Side chain by side chain: a minibinder for TonB

The target is TonB from Alteromonadales, a member of the protein family that powers nutrient uptake across the bacterial outer membrane.

Target sequence: MKYIITTLTSLFLLTACSTTHLPDSPNSTLIMPSPAEYPIKSVREKIEGSVTMSFDVDTSGKPVNIKVIKAEPVKIFDKAAIRSLSKWRYAPKVVNGIAVVDEDLEMTIDFNLAK

The starting design is a minibinder of 80 residues: SPADDEIIEKAKNMLDFYLVMGTPPESEVLKPLKYFRDRLSSEEVADRLLRELFEVPMKRGLVREDAENLMARIKEAFAQ

Co-folded model of the target and the binder:
Amino acid sequence: MKYIITTLTSLFLLTACSTTHLPDSPNSTLIMPSPAEYPIKSVREKIEGSVTMSFDVDTSGKPVNIKVIKAEPVKIFDKAAIRSLSKWRYAPKVVNGIAVVDEDLEMTIDFNLAK
Amino acid sequence: SPADDEIIEKAKNMLDFYLVMGTPPESEVLKPLKYFRDRLSSEEVADRLLRELFEVPMKRGLVREDAENLMARIKEAFAQ
């Protein structure tokens, strides 16, 4: 009974799966975008624009340290753009089989109503 | 394979998102598409990806010439 339970070695299989080296990747790669929510007031007033942000991608592939560096018009779309980018997911940058932080990326989200 | 099917679906969704939303810029869409392509199990599945990616702009109603030009740019990115 005890010998058979210990020979299941479920712990052994779990540990064998935990340390796969990742294929090297010189850049973070977007794998899951998320739409920005268009502010209702801007839809009604037919306001369009864009937001340019800088950010880093952490070792789990999440955008972090998101900063608005340009917005047209000022402040109208900033919160929607930040919220959208924060939901984006990346495959992380990988160096020598290890995920690393990728710094100083830029992204522009456009807000267009027609077409 | 189920893994290949999932990768192809993610690539198609990425292209569709770009066509609908107009963001990110095309150059920032081509990199993820190549990333997905490079993880496919064979050249035969990579050829299938190209055929299925063509369906995306066609279903969105792009003029065939524009869809073909987009596919040419995607194929060029895959070669890099």

The site on the target is largely nonpolar. A strand made of T29, L30, I31 and M32 leads into a loop of P33, S34 and P35, with W88, A91, M107 and T108 nearby. In the starting binder, M14 and F17 meet this surface from helix 1, P24 from a loop, and P32, Y35 and F36 from helix 2.

All structures and binding outcomes here come from a model's predictions, not from measurements. Each design makes one substitution in the running best and is compared with it, and only predicted improvements are carried forward.

1. What does Y35E do in helix 2? It is predicted to impair binding severely. The binder's tyrosine lies against target T29, I31 and A91, whereas with glutamate the model finds no reliable placement for the binder. A charged carboxylate is probably a poor substitute for a broad ring on this mostly nonpolar patch.

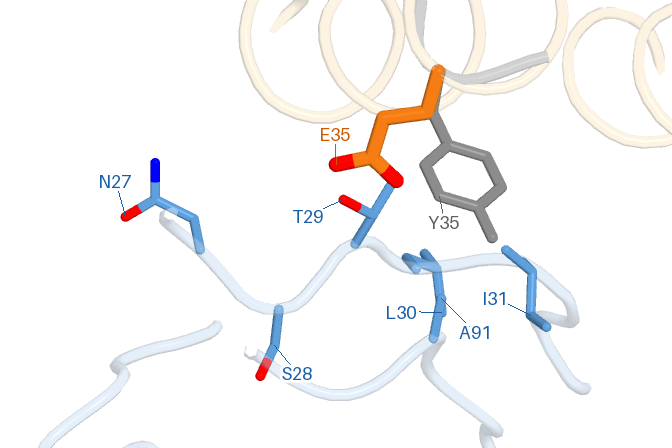
Y35E laid onto the earlier pose near target T29, I31 and A91, with the old side chain gray, the new one orange and target residues blue. Each close-up shows one of several predicted models, with close polar atoms joined by dashes; the text goes by what most predictions agree on, which may be fewer bonds.

2. How does K10G fare in helix 1? This design is much less likely to bind, by the model. K10 has no consistent target contact in the starting design, so lost contacts do not explain why the pose becomes uncertain. Glycine makes a backbone more flexible and may destabilize the helix.

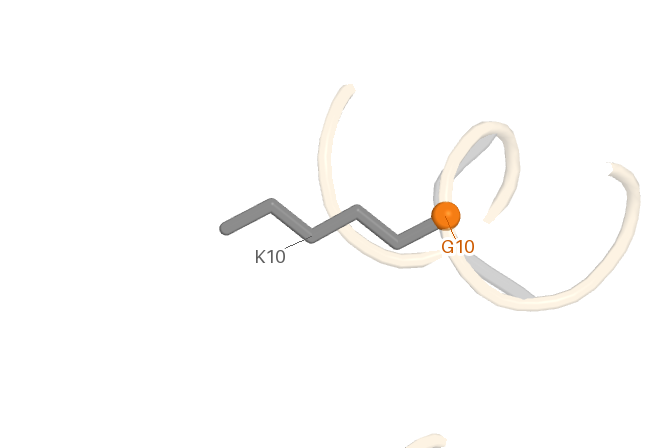
K10G laid onto the earlier pose, with no target residue close enough to draw.

3. What about D5E, near the beginning of helix 1? The substitution is predicted to be neutral and is not kept. Neither side chain makes steady contact with the target, and both are negatively charged, so the interface presumably sees little difference.

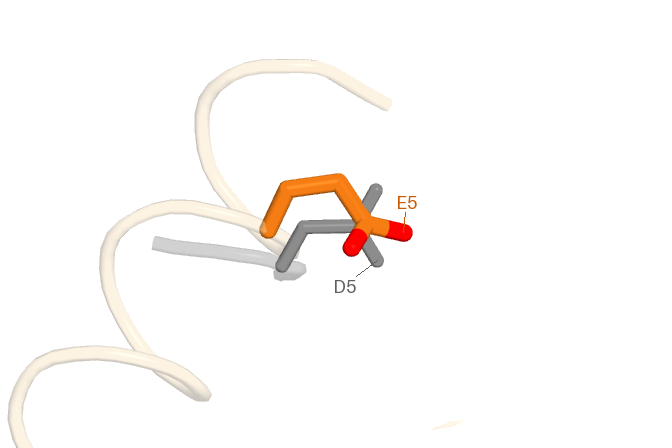
D5E, with no target residue within drawing range.

4. What happens with F36M in helix 2? The result is expected to be a far weaker binder. F36 rests on target I31, and the methionine version cannot be placed with confidence. Both side chains are hydrophobic, which suggests that the ring's shape and rigidity matter too.

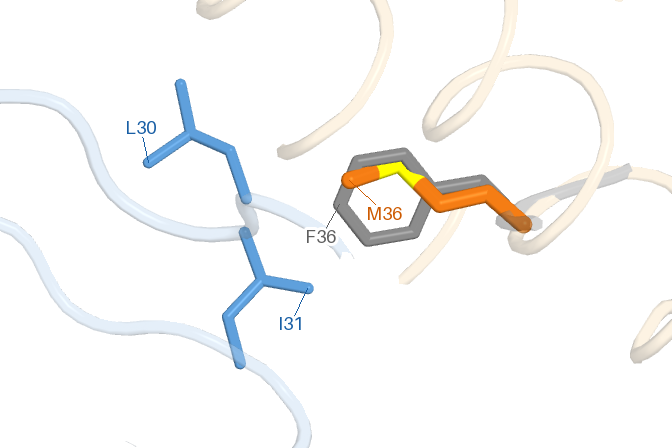
F36M laid onto the earlier pose beside target L30 and I31.

5. How does the model respond to F17Q in helix 1? The substitution is predicted to be strongly deleterious. F17 covers the target loop at P33, S34 and P35, while glutamine leaves the complex uncertain. Aromatic rings stack well against prolines, and a flexible polar amide probably cannot fill that role.

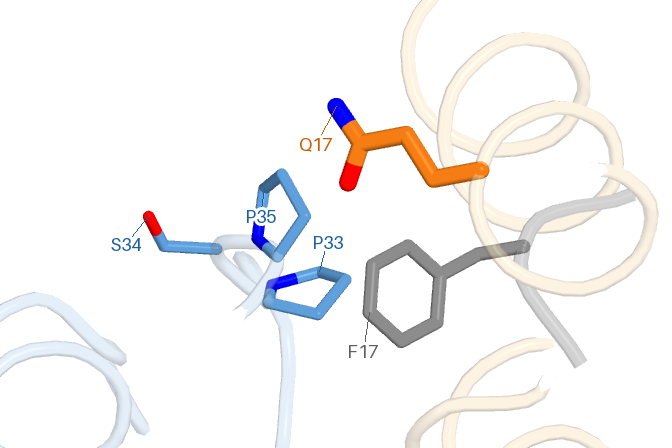
F17Q beside target P33, S34 and P35.

6. And F17V, at the same position? It is predicted to impair binding, though less severely than glutamine. Again no dependable pose replaces the ring's contacts with target P33, S34 and P35. Valine preserves the nonpolar character but is likely too small to span this loop.

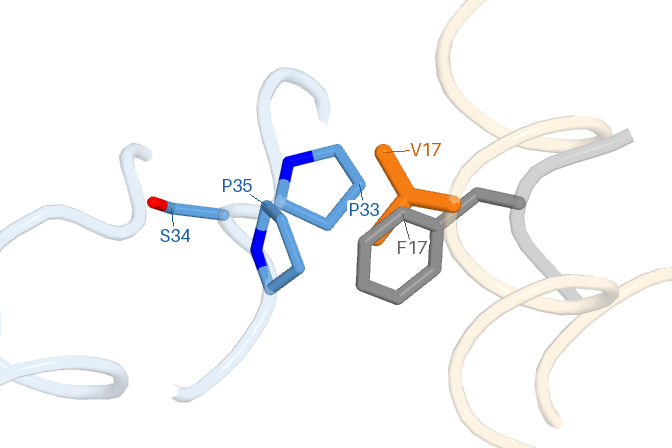
F17V beside target P33, S34 and P35.

7. Where does Y35I leave the design? It becomes far less likely to bind, by the model. The tyrosine's fit against target T29, I31 and A91 gives way to an uncertain placement. Since a hydrophobic replacement fares badly as well as a charged one, the patch seems to favor tyrosine's reach and flat face.

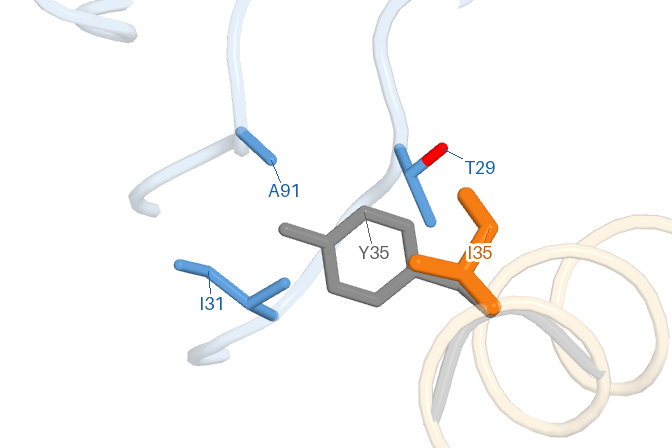
Y35I laid onto the earlier pose near target T29, I31 and A91.

8. What comes of N13Y in helix 1? It is predicted to improve binding, and this design becomes the running best. Asparagine has no consistent contact with the target, but tyrosine lies against target M32 and P33 and forms a hydrogen bond to the P33 backbone. The larger side chain appears to extend the interface, supplying both nonpolar surface and a polar partner.

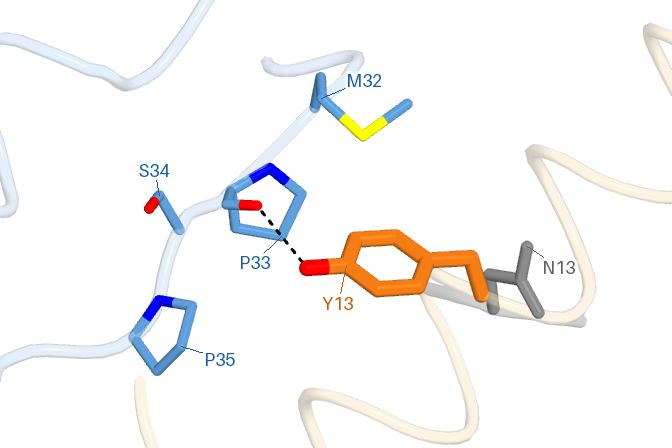
N13Y beside target M32, P33, S34 and P35.

9. With Y13 in place, what does M14F do next door? A much weaker binder is expected. Phenylalanine touches the same target residues as methionine, L30, I31 and P33, so the contacts alone do not explain the drop. One possibility is that methionine bends to fit a space that accommodates a rigid ring poorly.

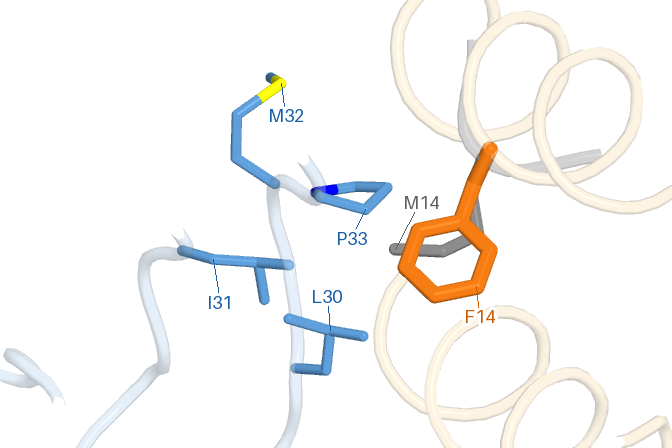
M14F among target L30, I31, M32 and P33.

10. What is the effect of Y13L? It is predicted to be highly deleterious, so Y13 stays. Leucine makes no lasting contact, giving up both the packing against target M32 and P33 and the backbone hydrogen bond. It is shorter and has no hydroxyl, but this design cannot tell us which loss matters more.

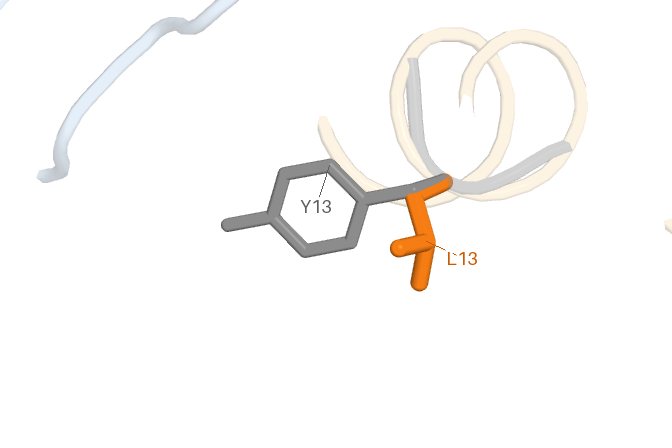
Y13L with the old binder laid onto the new pose and no target residue close enough to draw.

11. How does T23R play out in the binder's loop? It is predicted to impair binding. Threonine only grazes target T108, I109 and D110, whereas arginine presses against T108 and D110 and forms a salt bridge with the latter. Elsewhere, however, binder P32 loses its contact with target L30. The new charge pair may come at the expense of the fit along the strand.

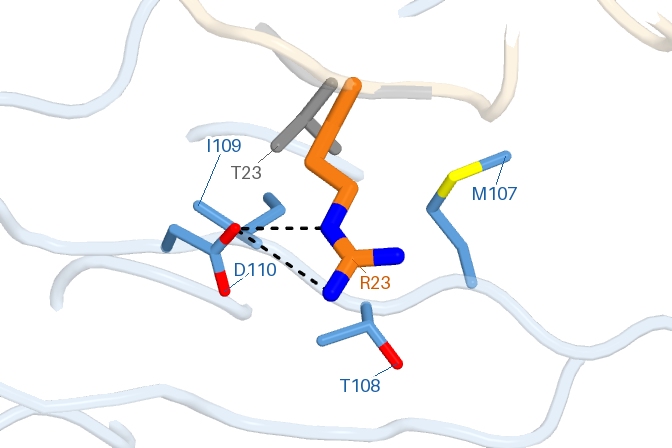
T23R near target M107, T108, I109 and D110.

12. What follows from M14K? By the model, binding becomes much less likely. Methionine sits among target L30, I31 and P33, and the lysine variant has no convincing pose. Lysine is also long and flexible, but burying its charge among nonpolar residues is probably costly.

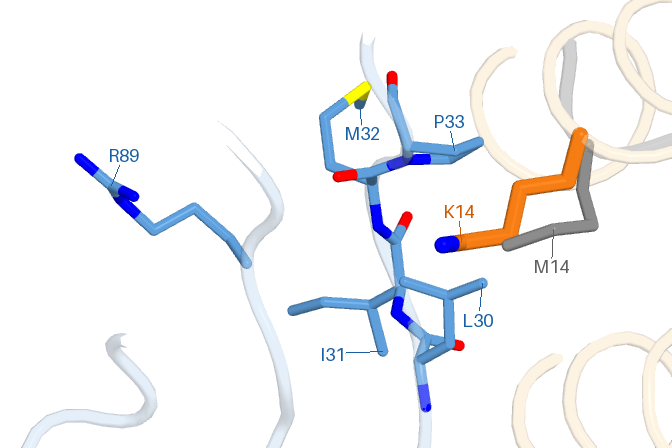
M14K laid onto the earlier pose near target L30, I31, M32, P33 and R89.

13. And how does M14V compare with the running best? It is expected to be a weaker binder. Valine only brushes target I31 and P33 and loses methionine's contact with L30, so it seems too short. Together, the substitutions at this position suggest a need for a side chain that is long, flexible and uncharged.

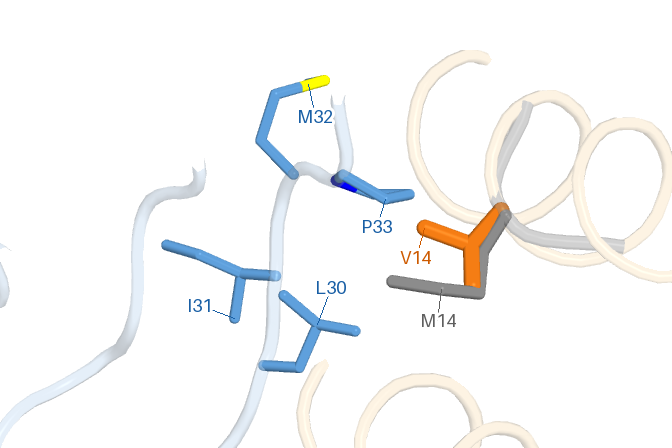
M14V beside target L30, I31, M32 and P33.

14. What does G22R do in the binder's loop? Predicted binding is essentially unchanged, and glycine is retained. G22 makes no regular contact, and arginine only skims target D110. Such a glancing encounter between opposite charges probably contributes little.

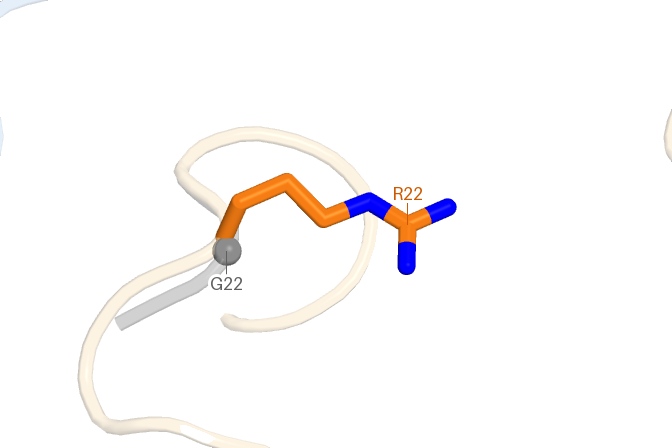
G22R, with no target residue near enough to be shown.

15. How does P32V fare in helix 2? The substitution is predicted to be deleterious. The binder's proline lies against target T29 and L30, while valine keeps only L30. Binder M14 also loses its contact with target I31, hinting that the branched side chain shifts how the helices sit on the strand.

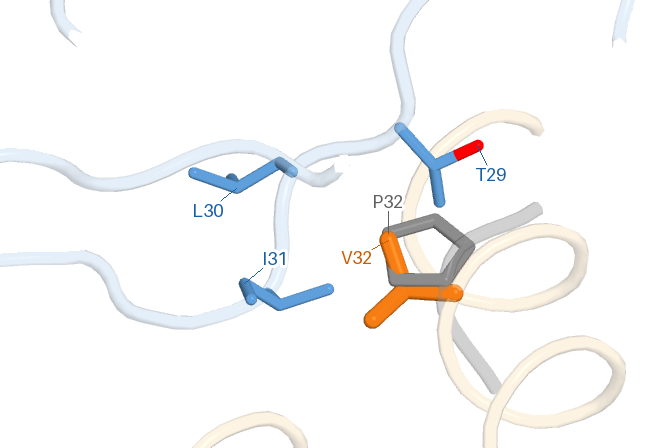
P32V beside target T29, L30 and I31.

16. What happens with M21Y, toward the end of helix 1? This design is more likely to bind, by the model, and takes over as the running best, with Y13 retained. Methionine hardly reaches target P35, whereas tyrosine settles against it. The gain plausibly comes from laying an aromatic face on the proline ring.

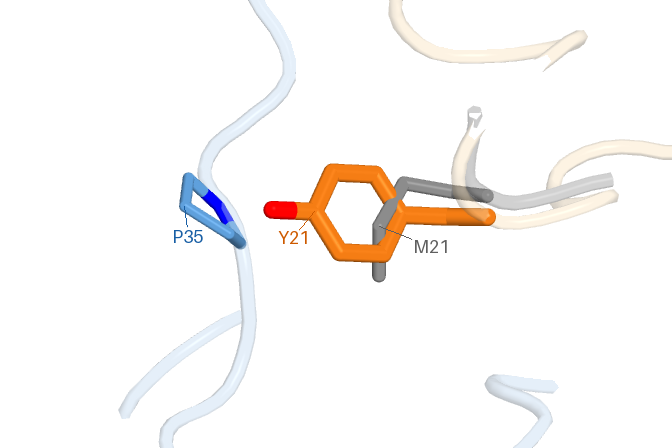
M21Y next to target P35.

17. What does F36M do now that Y13 and Y21 are present? It is predicted to impair binding, so F36 stays. This time methionine keeps the contact with target I31, and the penalty is smaller than in design 4. The added tyrosines may help hold the binder in place, but phenylalanine still appears to fit better.

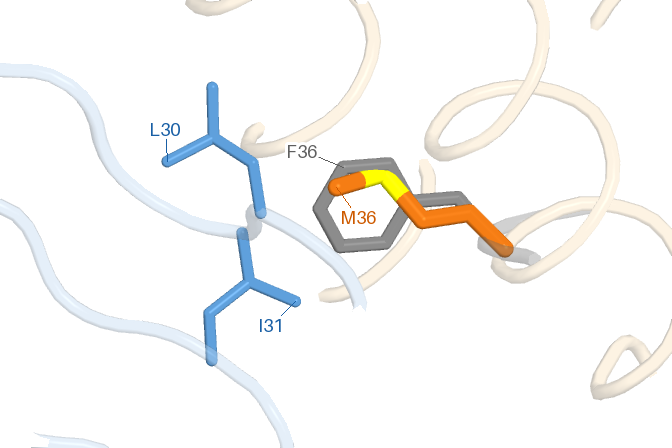
F36M beside target L30 and I31.

18. Where does P32S lead? It is predicted to improve binding greatly, and it joins Y13 and Y21 in the running best. Proline's packing against target T29 and L30 is exchanged for a hydrogen bond to the L30 backbone. A strand can expose polar backbone groups even where its side chains are greasy, and serine's small hydroxyl probably satisfies one in a way that proline and valine side chains cannot.

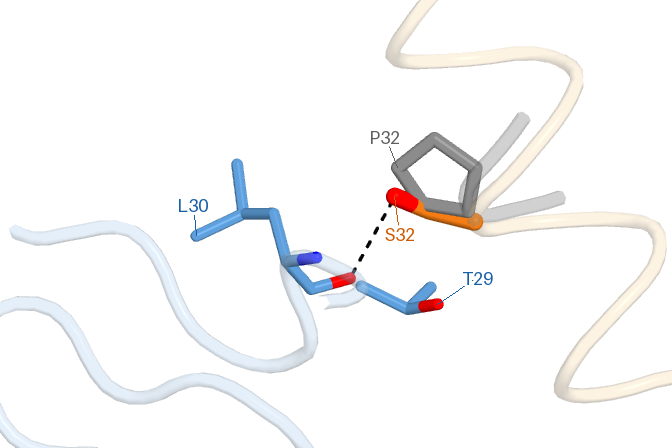
P32S beside target T29 and L30.

19. What about I7T in helix 1? It is predicted to be neutral and is not carried forward. Neither isoleucine nor threonine engages the target consistently, which may be why a smaller, more polar residue is tolerated here.

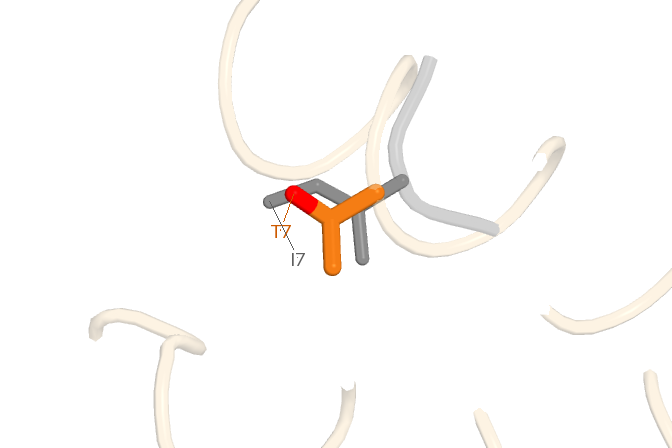
I7T, with no target residue close enough to appear.

The best design overall is design 18, which combines N13Y, M21Y and P32S. It is expected to be a far stronger binder than the starting design, and the model is confident in its interface.

Final sequence: SPADDEIIEKAKYMLDFYLVYGTPPESEVLKSLKYFRDRLSSEEVADRLLRELFEVPMKRGLVREDAENLMARIKEAFAQ

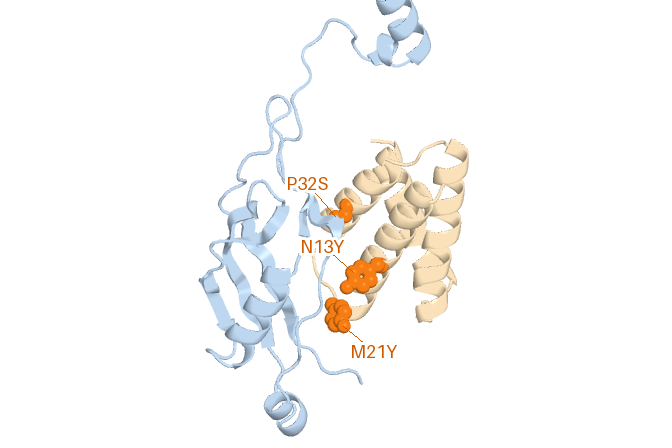
The whole final complex, with the target pale blue, the binder pale orange and the side chains that differ from the start as orange spheres.

So what does this target want from a binder? The predictions favor aromatic side chains along its proline-rich stretch. Binder Y13 covers target M32 and P33, binder F17 spans target P33 to P35 and reaches W88, and binder Y21 rests on target P35. Along the strand, they favor a flexible, nonpolar methionine at binder position 14, with the rings of binder Y35 and F36 around target I31.

They also favor hydrogen bonds to the target's backbone: from binder Y13 to P33, and from a small serine at binder position 32 to L30. In the final model, binder T23 adds another to the backbone of target T108, and binder K10 lies against target M32. Binder P24 contacts target L30, W88 and M107, although no substitution tests its importance.

The predictions argue against charge at binder positions 14 and 35, a ring or a short side chain at 14, nonaromatic replacements at 13, 17, 35 and 36, glycine at 10 and valine at 32. Arginine at 23 is disfavored despite its salt bridge, so a new contact is best judged alongside what happens to the rest of the interface.